Antibody side-chain swaps against a hypervirulence-associated Tudor domain

The binder covers a surface of strands and adjoining loops on the hypervirulence associated protein TUDOR domain-containing protein. Acidic and basic side chains lie there among valines and histidines.

Target sequence: MTQKLKVGDHVRWNSEAGHIEGEVVRVHTSDTEFKGRHRPASSEEPQYEVRSDKTGAIAMHHEDALNKTR

Starting antibody Fv: VH: QVQLQQSGPRLVRPSQTLSLTCAISGDSISNSDLRWSWIRQSPSRGLEWLGRTKSYPGGIDDYAVSVKSRITVNPDTSRNQFTLQLNSVTPEDTALYYCARVDLEKANTPFLFDYWGQGTLVTVSS VL: QSALTQPASVSGSPGQSITISCTGTSSDIGGYDYVSWYQQHPDKAPKVLLYEVSKRPSGVSSRFSGSKSGNTASLTISGLQAEDQADYHCSSDVSGVYVVFGGGTKLTVL

Modelled complex:
Amino acid sequence: MTQKLKVGDHVRWNSEAGHIEGEVVRVHTSDTEFKGRHRPASSEEPQYEVRSDKTGAIAMHHEDALNKTR
Amino acid sequence: QVQLQQSGPRLVRPSQTLSLTCAISGDSISNSDLRWSWIRQSPSRGLEWLGRTKSYPGGIDDYAVSVKSRITVNPDTSRNQFTLQLNSVTPEDTALYYCARVDLEKANTPFLFDYWGQGTLVTVSS
Amino acid sequence: QSALTQPASVSGSPGQSITISCTGTSSDIGGYDYVSWYQQHPDKAPKVLLYEVSKRPSGVSSRFSGSKSGNTASLTISGLQAEDQADYHCSSDVSGVYVVFGGGTKLTVL
């Protein structure tokens, strides 16, 4: 199974501001645009949009940058 | 069989609080793969998403900007239900109100509403 | 304020095909594939017809199909039947944070 995270999963990742916790809010299984940049995605290597619990800011990461917390 | 059964008053005076309840059978409100929303429908605005239950206690409120200052959506795990409270209503809040479910395993977005309550027509009038 | 634009009404005869449009912006329909369509008969709650542009839930007839091009999504109903007479609503996820709907389209089967 290539997609390990789903919408609603709680995750942690790193940013310039430090460790961030939040929720997966969208899953992209095909190429997309995010903040003006092309983001390759596939069913085998999805891109995940994640929303910070504290600020509501949205980031996009591959699974490798995210750690499921609950 | 999943069913969403709505209850609440059908007439509310301006400036008062509109309160509705959605009782859930065939599912658990505690199921972390499900989300629970309120959506309303009026001739002038069509369908309008209002908000949903929080994913977890420390999270950000998930309310539409248009009602964010006046709305509260709360789960009640002991009764397997959730509520809408909309404060300081005006006639513009007259609408048909629905509760609705999202199953997060069905889609790559948290906004696919696969089960709906029967609807409650709420009139805000003197 | 409608975030997505649909025609107010469309009509067709039994057996024909019709298409209902739903136009948004690059921040919703144009940029992403999170378009859903709902059917609503009079005095009934909406029911999912399509999601992610073109996917059909179990139990939805293959007469219903979806596509998008640019900022416009389309619902096509082939082999139009009397029971297809209903209101049709499109929706789009915006950033996973909220959802916007079209104003709805009343389909009349003549």

Numbering is sequential along each chain. Binder residues are marked VH or VL, and unmarked residues belong to the target. All structures, and every gain, loss or lack of change, are computed rather than measured.

The mutant VH p.Ile60Arg is superior to the starting design by the score and becomes the current lead. In CDR-H2, isoleucine rests against the target's Asp53 and Thr55. Arginine lies along Arg51, Asp53 and Gly56 and hydrogen-bonds to the backbone of Asp53 and Lys54, while VL Val97 gains contact with Arg51. The new bonds plausibly outweigh repulsion from Arg51.

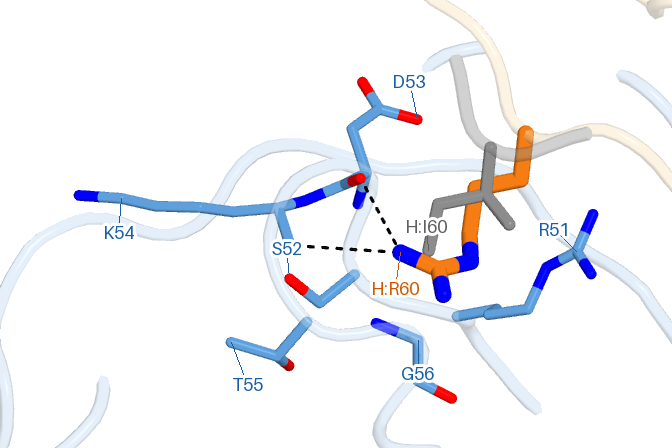
VH p.Ile60Arg beside Arg51 to Gly56, with the old side chain gray, the new one orange and target residues blue. Dashes in these pictures mark polar contacts in a single prediction; some don't hold up in repeat predictions, and the text doesn't count them.

VH p.Arg60Thr is predicted to be harmful. Threonine only grazes Arg51, Ser52 and Asp53, and seems too short to replace arginine's packing and its bonds to the target backbone.

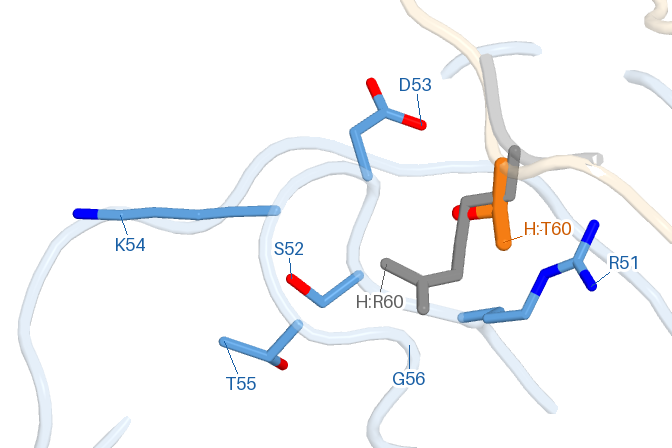
VH p.Arg60Thr beside target Arg51, Asp53 and Lys54.

In CDR-H3, VH p.Asn108Phe is inferior by the score. Phenylalanine keeps asparagine's packing and backbone-to-backbone hydrogen bond with Val27, and also reaches Thr29. However, VL Asp93 loses its packing against Arg26, and VL Val97 against Arg51, so the bulky ring may disturb how VL sits.

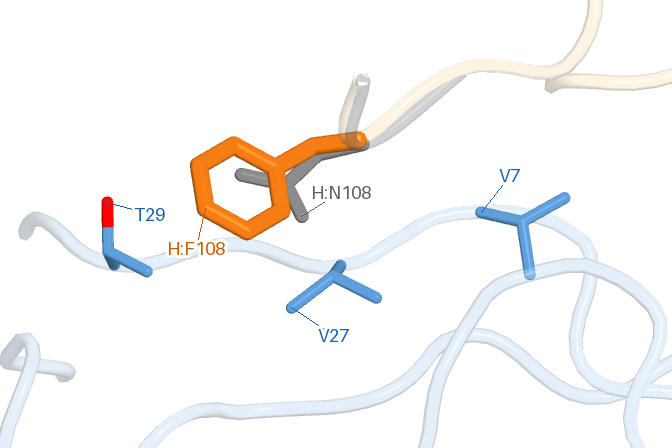
VH p.Asn108Phe near target Val7, Val27 and Thr29.

The CDR-L1 swap VL p.Tyr32Asp is predicted to be damaging. Ring contacts with Arg26 and His28 give way to a salt bridge with Arg26, and VL Tyr34 loses its hydrogen bond to His28. The new charge pair apparently does not repay the cost of drawing a carboxylate out of water.

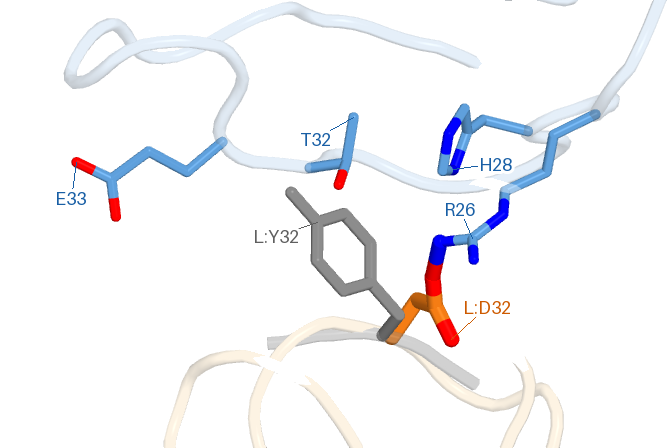
VL p.Tyr32Asp near target Arg26 and His28.

Combining VH p.Arg35Ala, VH p.Tyr56Arg and VH p.Asn108Arg is predicted to be very harmful. In the current lead, VH Arg35 pairs with Glu23, VH Tyr56 lies against His10, Glu23 and Asp53, and VH Asn108 holds Val27. The mutant cannot be placed reliably on the target, and no single swap can be blamed.

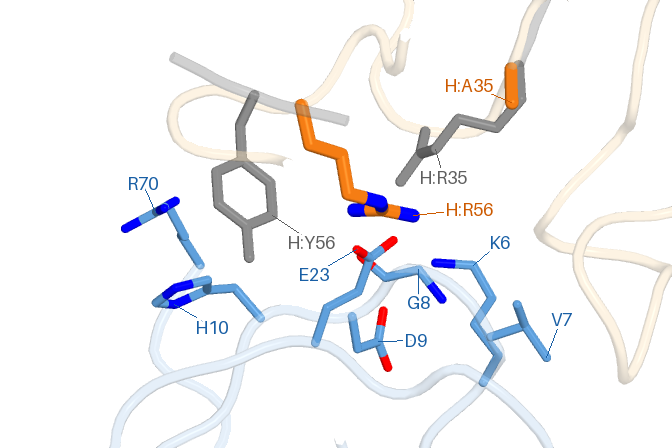
VH p.Tyr56Arg and VH p.Arg35Ala, overlaid on the earlier pose, near target His10 and Glu23.

Alone, VH p.Tyr56Ser is inferior to the current lead by the score. Tyrosine spans His10, Glu23 and Asp53 and hydrogen-bonds to Asp53, whereas serine makes no lasting contact. The loss probably matters because nothing replaces the ring here.

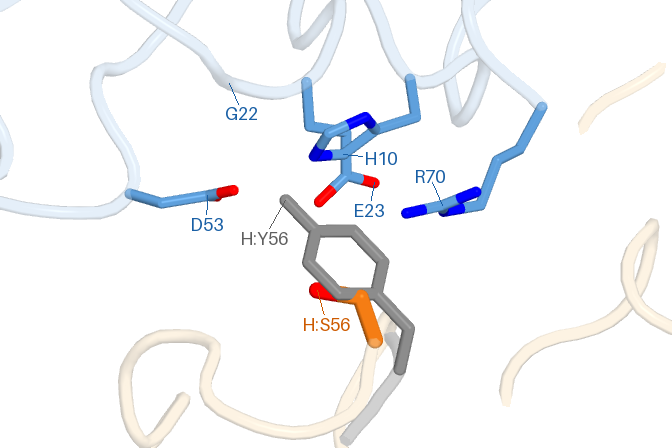
VH p.Tyr56Ser near target His10, Glu23 and Asp53.

A mutant with VH p.Arg60Ile, VL p.Ser95Glu and VL p.Val97Leu is predicted to be damaging. Isoleucine touches Lys54 and Thr55 but lacks arginine's bonds to the backbone, and VH Tyr56 loses its bond to Asp53. In CDR-L3, glutamate remains as peripheral as serine, while leucine adds Ile58 to valine's contact with Arg51. Losing the arginine is a plausible cause, though the swaps are not separated.

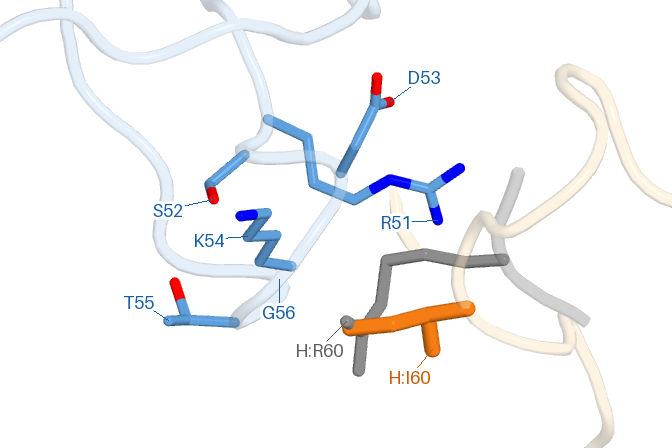
VH p.Arg60Ile beside target Asp53, Lys54 and Thr55.

Together, VH p.Arg35Tyr, VL p.Tyr32Leu and VL p.Tyr34Phe are predicted to be highly advantageous, and all three join VH Arg60 in the current lead. VH Tyr35 gives up the salt bridge to Glu23, and VL Leu32 leaves Arg26 and His28. VL Phe34 still lies against those two residues but loses tyrosine's hydrogen bonds to His28 and the Val27 backbone. Elsewhere, VH Asp33 gains packing against Lys6, VL Asp33 bonds to Thr32, and VL Asp93 adds a backbone hydrogen bond with Arg26, while VH Glu105 and VL Val97 lose their packing. Shedding polar groups may let neighbors settle more favorably, but this mutant alone cannot assign the credit.

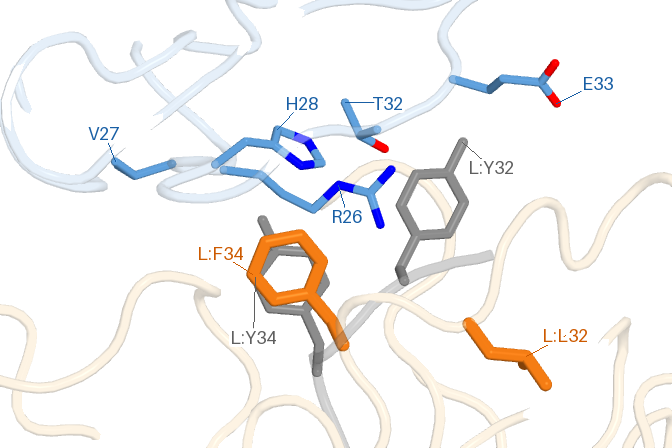
VL p.Tyr34Phe and VL p.Tyr32Leu near target Arg26, Val27 and His28.

The combination of VH p.Asn108Tyr, VH p.Thr109Arg and VL p.Asp93Leu is far inferior by the score. It enlarges two CDR-H3 residues near Val7, Val25 and Val27 and removes the charge that pairs with Arg26. Either crowding or the lost salt bridge could contribute, but no dependable model of the complex emerges.

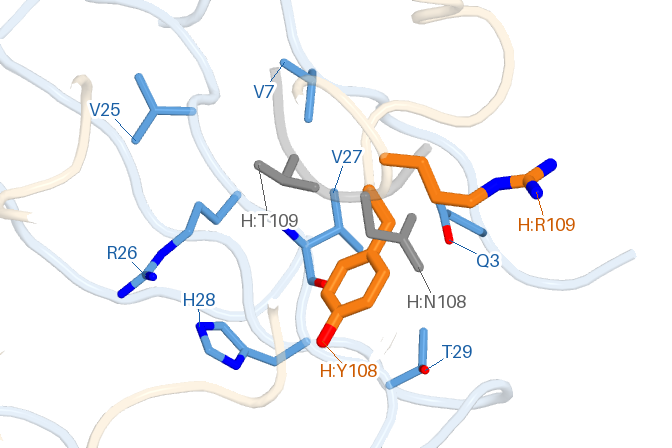
VH p.Asn108Tyr and VH p.Thr109Arg, overlaid on the earlier pose, near target Val7, Val25 and Val27.

VH p.Tyr56Arg, VH p.Asn108Ser and VL p.Asp33Asn are jointly predicted to be severely damaging. Arginine bonds to His10 and forms a salt bridge with Asp53, but loses tyrosine's contact with Glu23 and approaches the positive Arg70. Serine preserves the Val27 contacts, and VL Asn33 bonds to Ser30 and the Asp31 backbone instead of Thr32. Repulsion may contribute, although the contacts do not explain so large a drop.

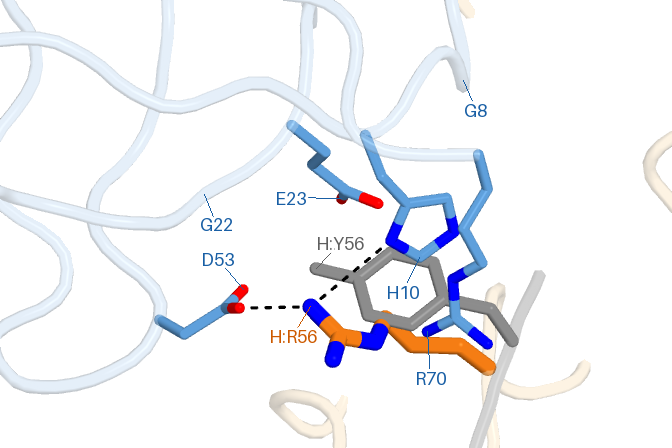
VH p.Tyr56Arg near target His10, Asp53 and Arg70.

With VH p.Pro110Ala, VL p.Phe34Tyr and VL p.Ser95Arg, the design is far inferior by the score. These swaps remove the proline ring that rests on Val7, restore a hydroxyl beside His28 and put a positive charge near Arg26. The binder's placement is uncertain, so their separate effects are unknown.

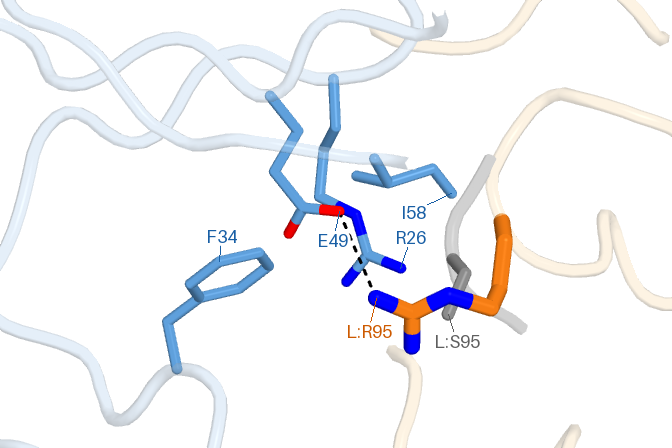
VL p.Ser95Arg near target Arg26, Glu49 and Ile58.

The single swap VL p.Asp93Tyr is predicted to be very harmful. Aspartate holds Arg26 through packing, a salt bridge and a backbone hydrogen bond. Tyrosine yields no trustworthy complex, which could reflect either its bulk or its lack of charge.

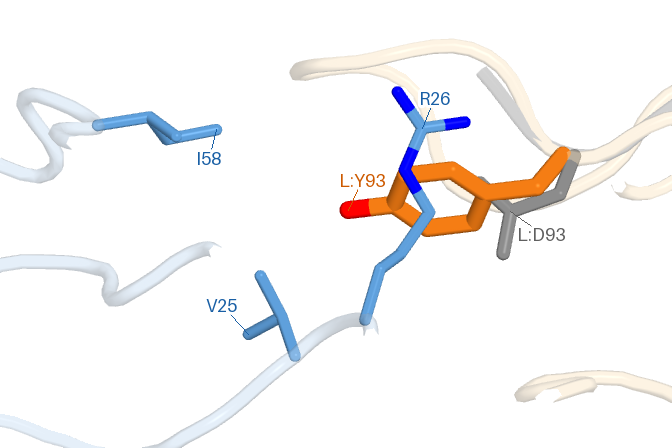
VL p.Asp93Tyr, overlaid on the earlier pose, near target Val25, Arg26 and Ile58.

VL p.Asp93Gln is also far inferior by the score, again without a reliable placement. Glutamine is polar and smaller than tyrosine, yet it cannot form the salt bridge either. This suggests that Arg26 needs a short, negatively charged partner here.

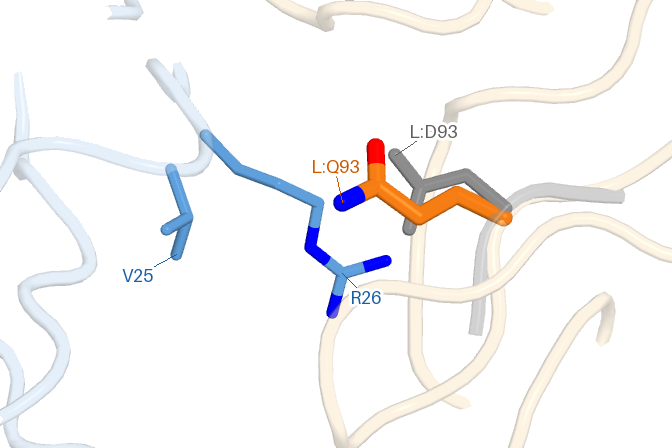
VL p.Asp93Gln, overlaid on the earlier pose, near target Val25 and Arg26.

In CDR-H2, VH p.Ser55Asn is predicted to be harmless but no improvement, so it is not kept. Serine's hydrogen bond to Glu23 is traded for packing against Gly8 and a bond to its backbone, and VL Val94 gains a backbone bond with Arg26. The exchange appears roughly even.

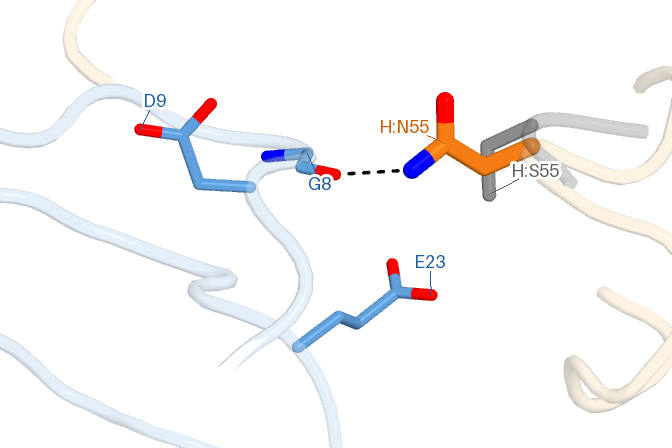
VH p.Ser55Asn near target Gly8, Asp9 and Glu23.

The mutant carrying VH p.Tyr56Ser, VL p.Asp33Gln and VL p.Ser95Leu is predicted to be highly damaging. It removes the ring beside His10, alters the partner of Thr32 and places a hydrophobic group near Arg26 and Glu49. Its modelled position is too uncertain to show which matters.

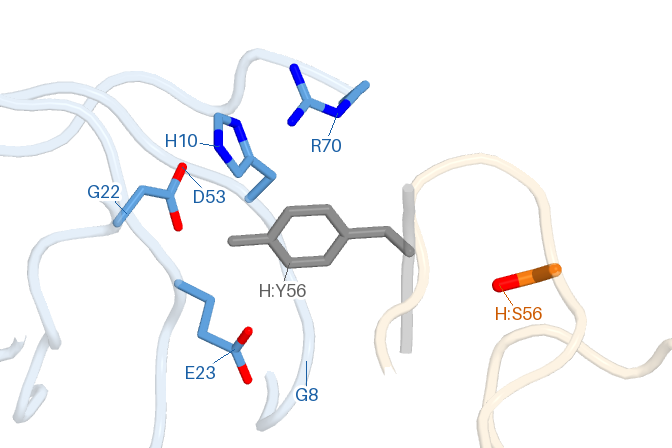
VH p.Tyr56Ser, overlaid on the earlier pose, near target His10, Glu23 and Asp53.

Made alone in the current lead, VH p.Tyr56Ser is predicted to be tolerated, with no real change, and is not carried forward. The ring contacts disappear, but VH Ser56 and VH Tyr35 bond to Glu23 in place of VH Ser55. VH Pro57 meets Asp53, and VH Asp61 takes over the Arg51 salt bridge from VH Asp62. This rearrangement may explain why a swap that hurts the earlier lead is neutral here.

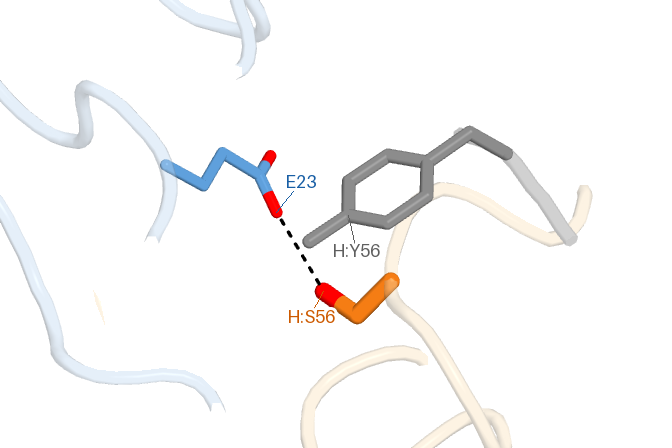
VH p.Tyr56Ser beside target Glu23, with the old binder overlaid on the new pose.

VL p.Asp33Thr, VL p.Asp93Tyr and VL p.Ser95Ile together are far inferior by the score. The aspartates that engage Thr32 and Arg26 are both gone, and no credible complex is obtained. The tyrosine swap may be enough to account for this, given its effect alone.

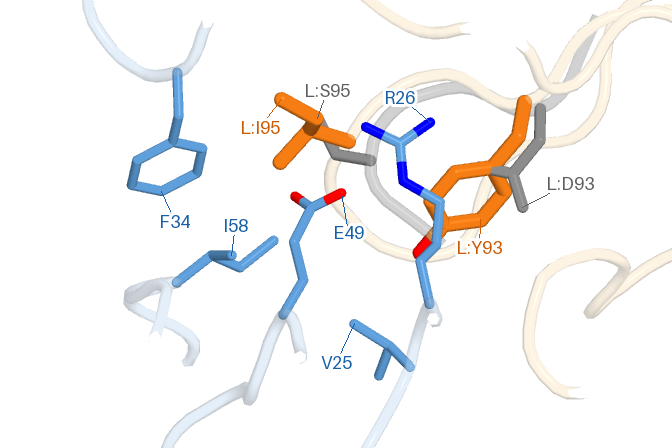
VL p.Asp93Tyr and VL p.Ser95Ile, overlaid on the earlier pose, near target Arg26, Glu49 and Ile58.

The reversion VL p.Phe34Tyr is predicted to be very harmful. Tyrosine keeps the ring contacts with Arg26 and His28 and regains hydrogen bonds to His28 and the Val27 backbone. VL Asp33 shifts from Thr32 to Ser30, and VH Tyr35 bonds to Glu23. The added bonds do not explain the decline; burying the hydroxyl, or adjusting CDR-L1 around it, may cost more than they return. The result supports phenylalanine as a contributor to the earlier three-swap gain.

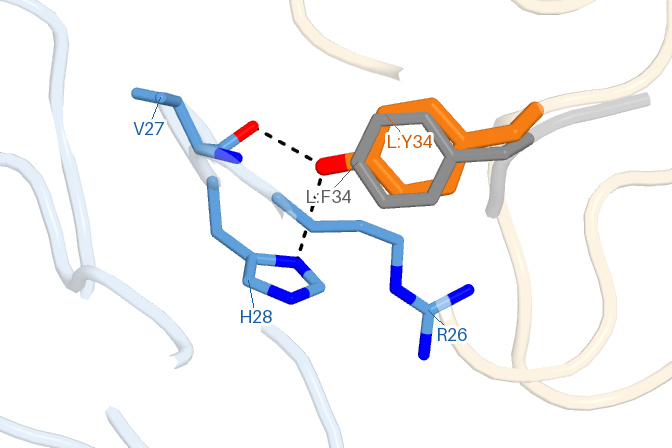
VL p.Phe34Tyr near target Arg26, Val27 and His28.

The best design carries VH p.Arg35Tyr, VH p.Ile60Arg, VL p.Tyr32Leu and VL p.Tyr34Phe. It is far superior to the start by the score, and its interface is modelled with confidence.

Final sequence: VH: QVQLQQSGPRLVRPSQTLSLTCAISGDSISNSDLYWSWIRQSPSRGLEWLGRTKSYPGGRDDYAVSVKSRITVNPDTSRNQFTLQLNSVTPEDTALYYCARVDLEKANTPFLFDYWGQGTLVTVSS VL: QSALTQPASVSGSPGQSITISCTGTSSDIGGLDFVSWYQQHPDKAPKVLLYEVSKRPSGVSSRFSGSKSGNTASLTISGLQAEDQADYHCSSDVSGVYVVFGGGTKLTVL

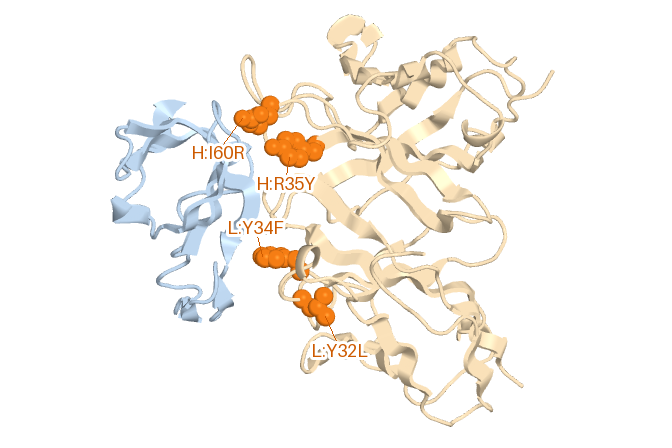
The whole final complex, with the target pale blue, the binder pale orange and side chains that differ from the start as orange spheres.

The predictions favor a binder that meets the target's Arg26 with a short acid, VL Asp93, and covers Arg26 and His28 with a ring lacking a hydroxyl, VL Phe34. They also favor a long hydrogen-bond donor, VH Arg60, reaching the loop backbone around Lys54. Supporting contacts come from VH Asp33 at Lys6, VH Asp62 at Arg51, VL Asp33 at Thr32, VH Asn108 at Val27, and the nonpolar VH Leu104 and VH Pro110 at Val7. VH positions 55 and 56 allow some variation, although serine at the latter is tolerated only in the later background.

The predictions argue against neutral replacements for VL Asp93, tyrosine at VL position 34, aspartate at VL position 32, shorter side chains at VH position 60 and a bulky ring at VH position 108. An added hydrogen bond or salt bridge does not by itself predict a better design on this surface.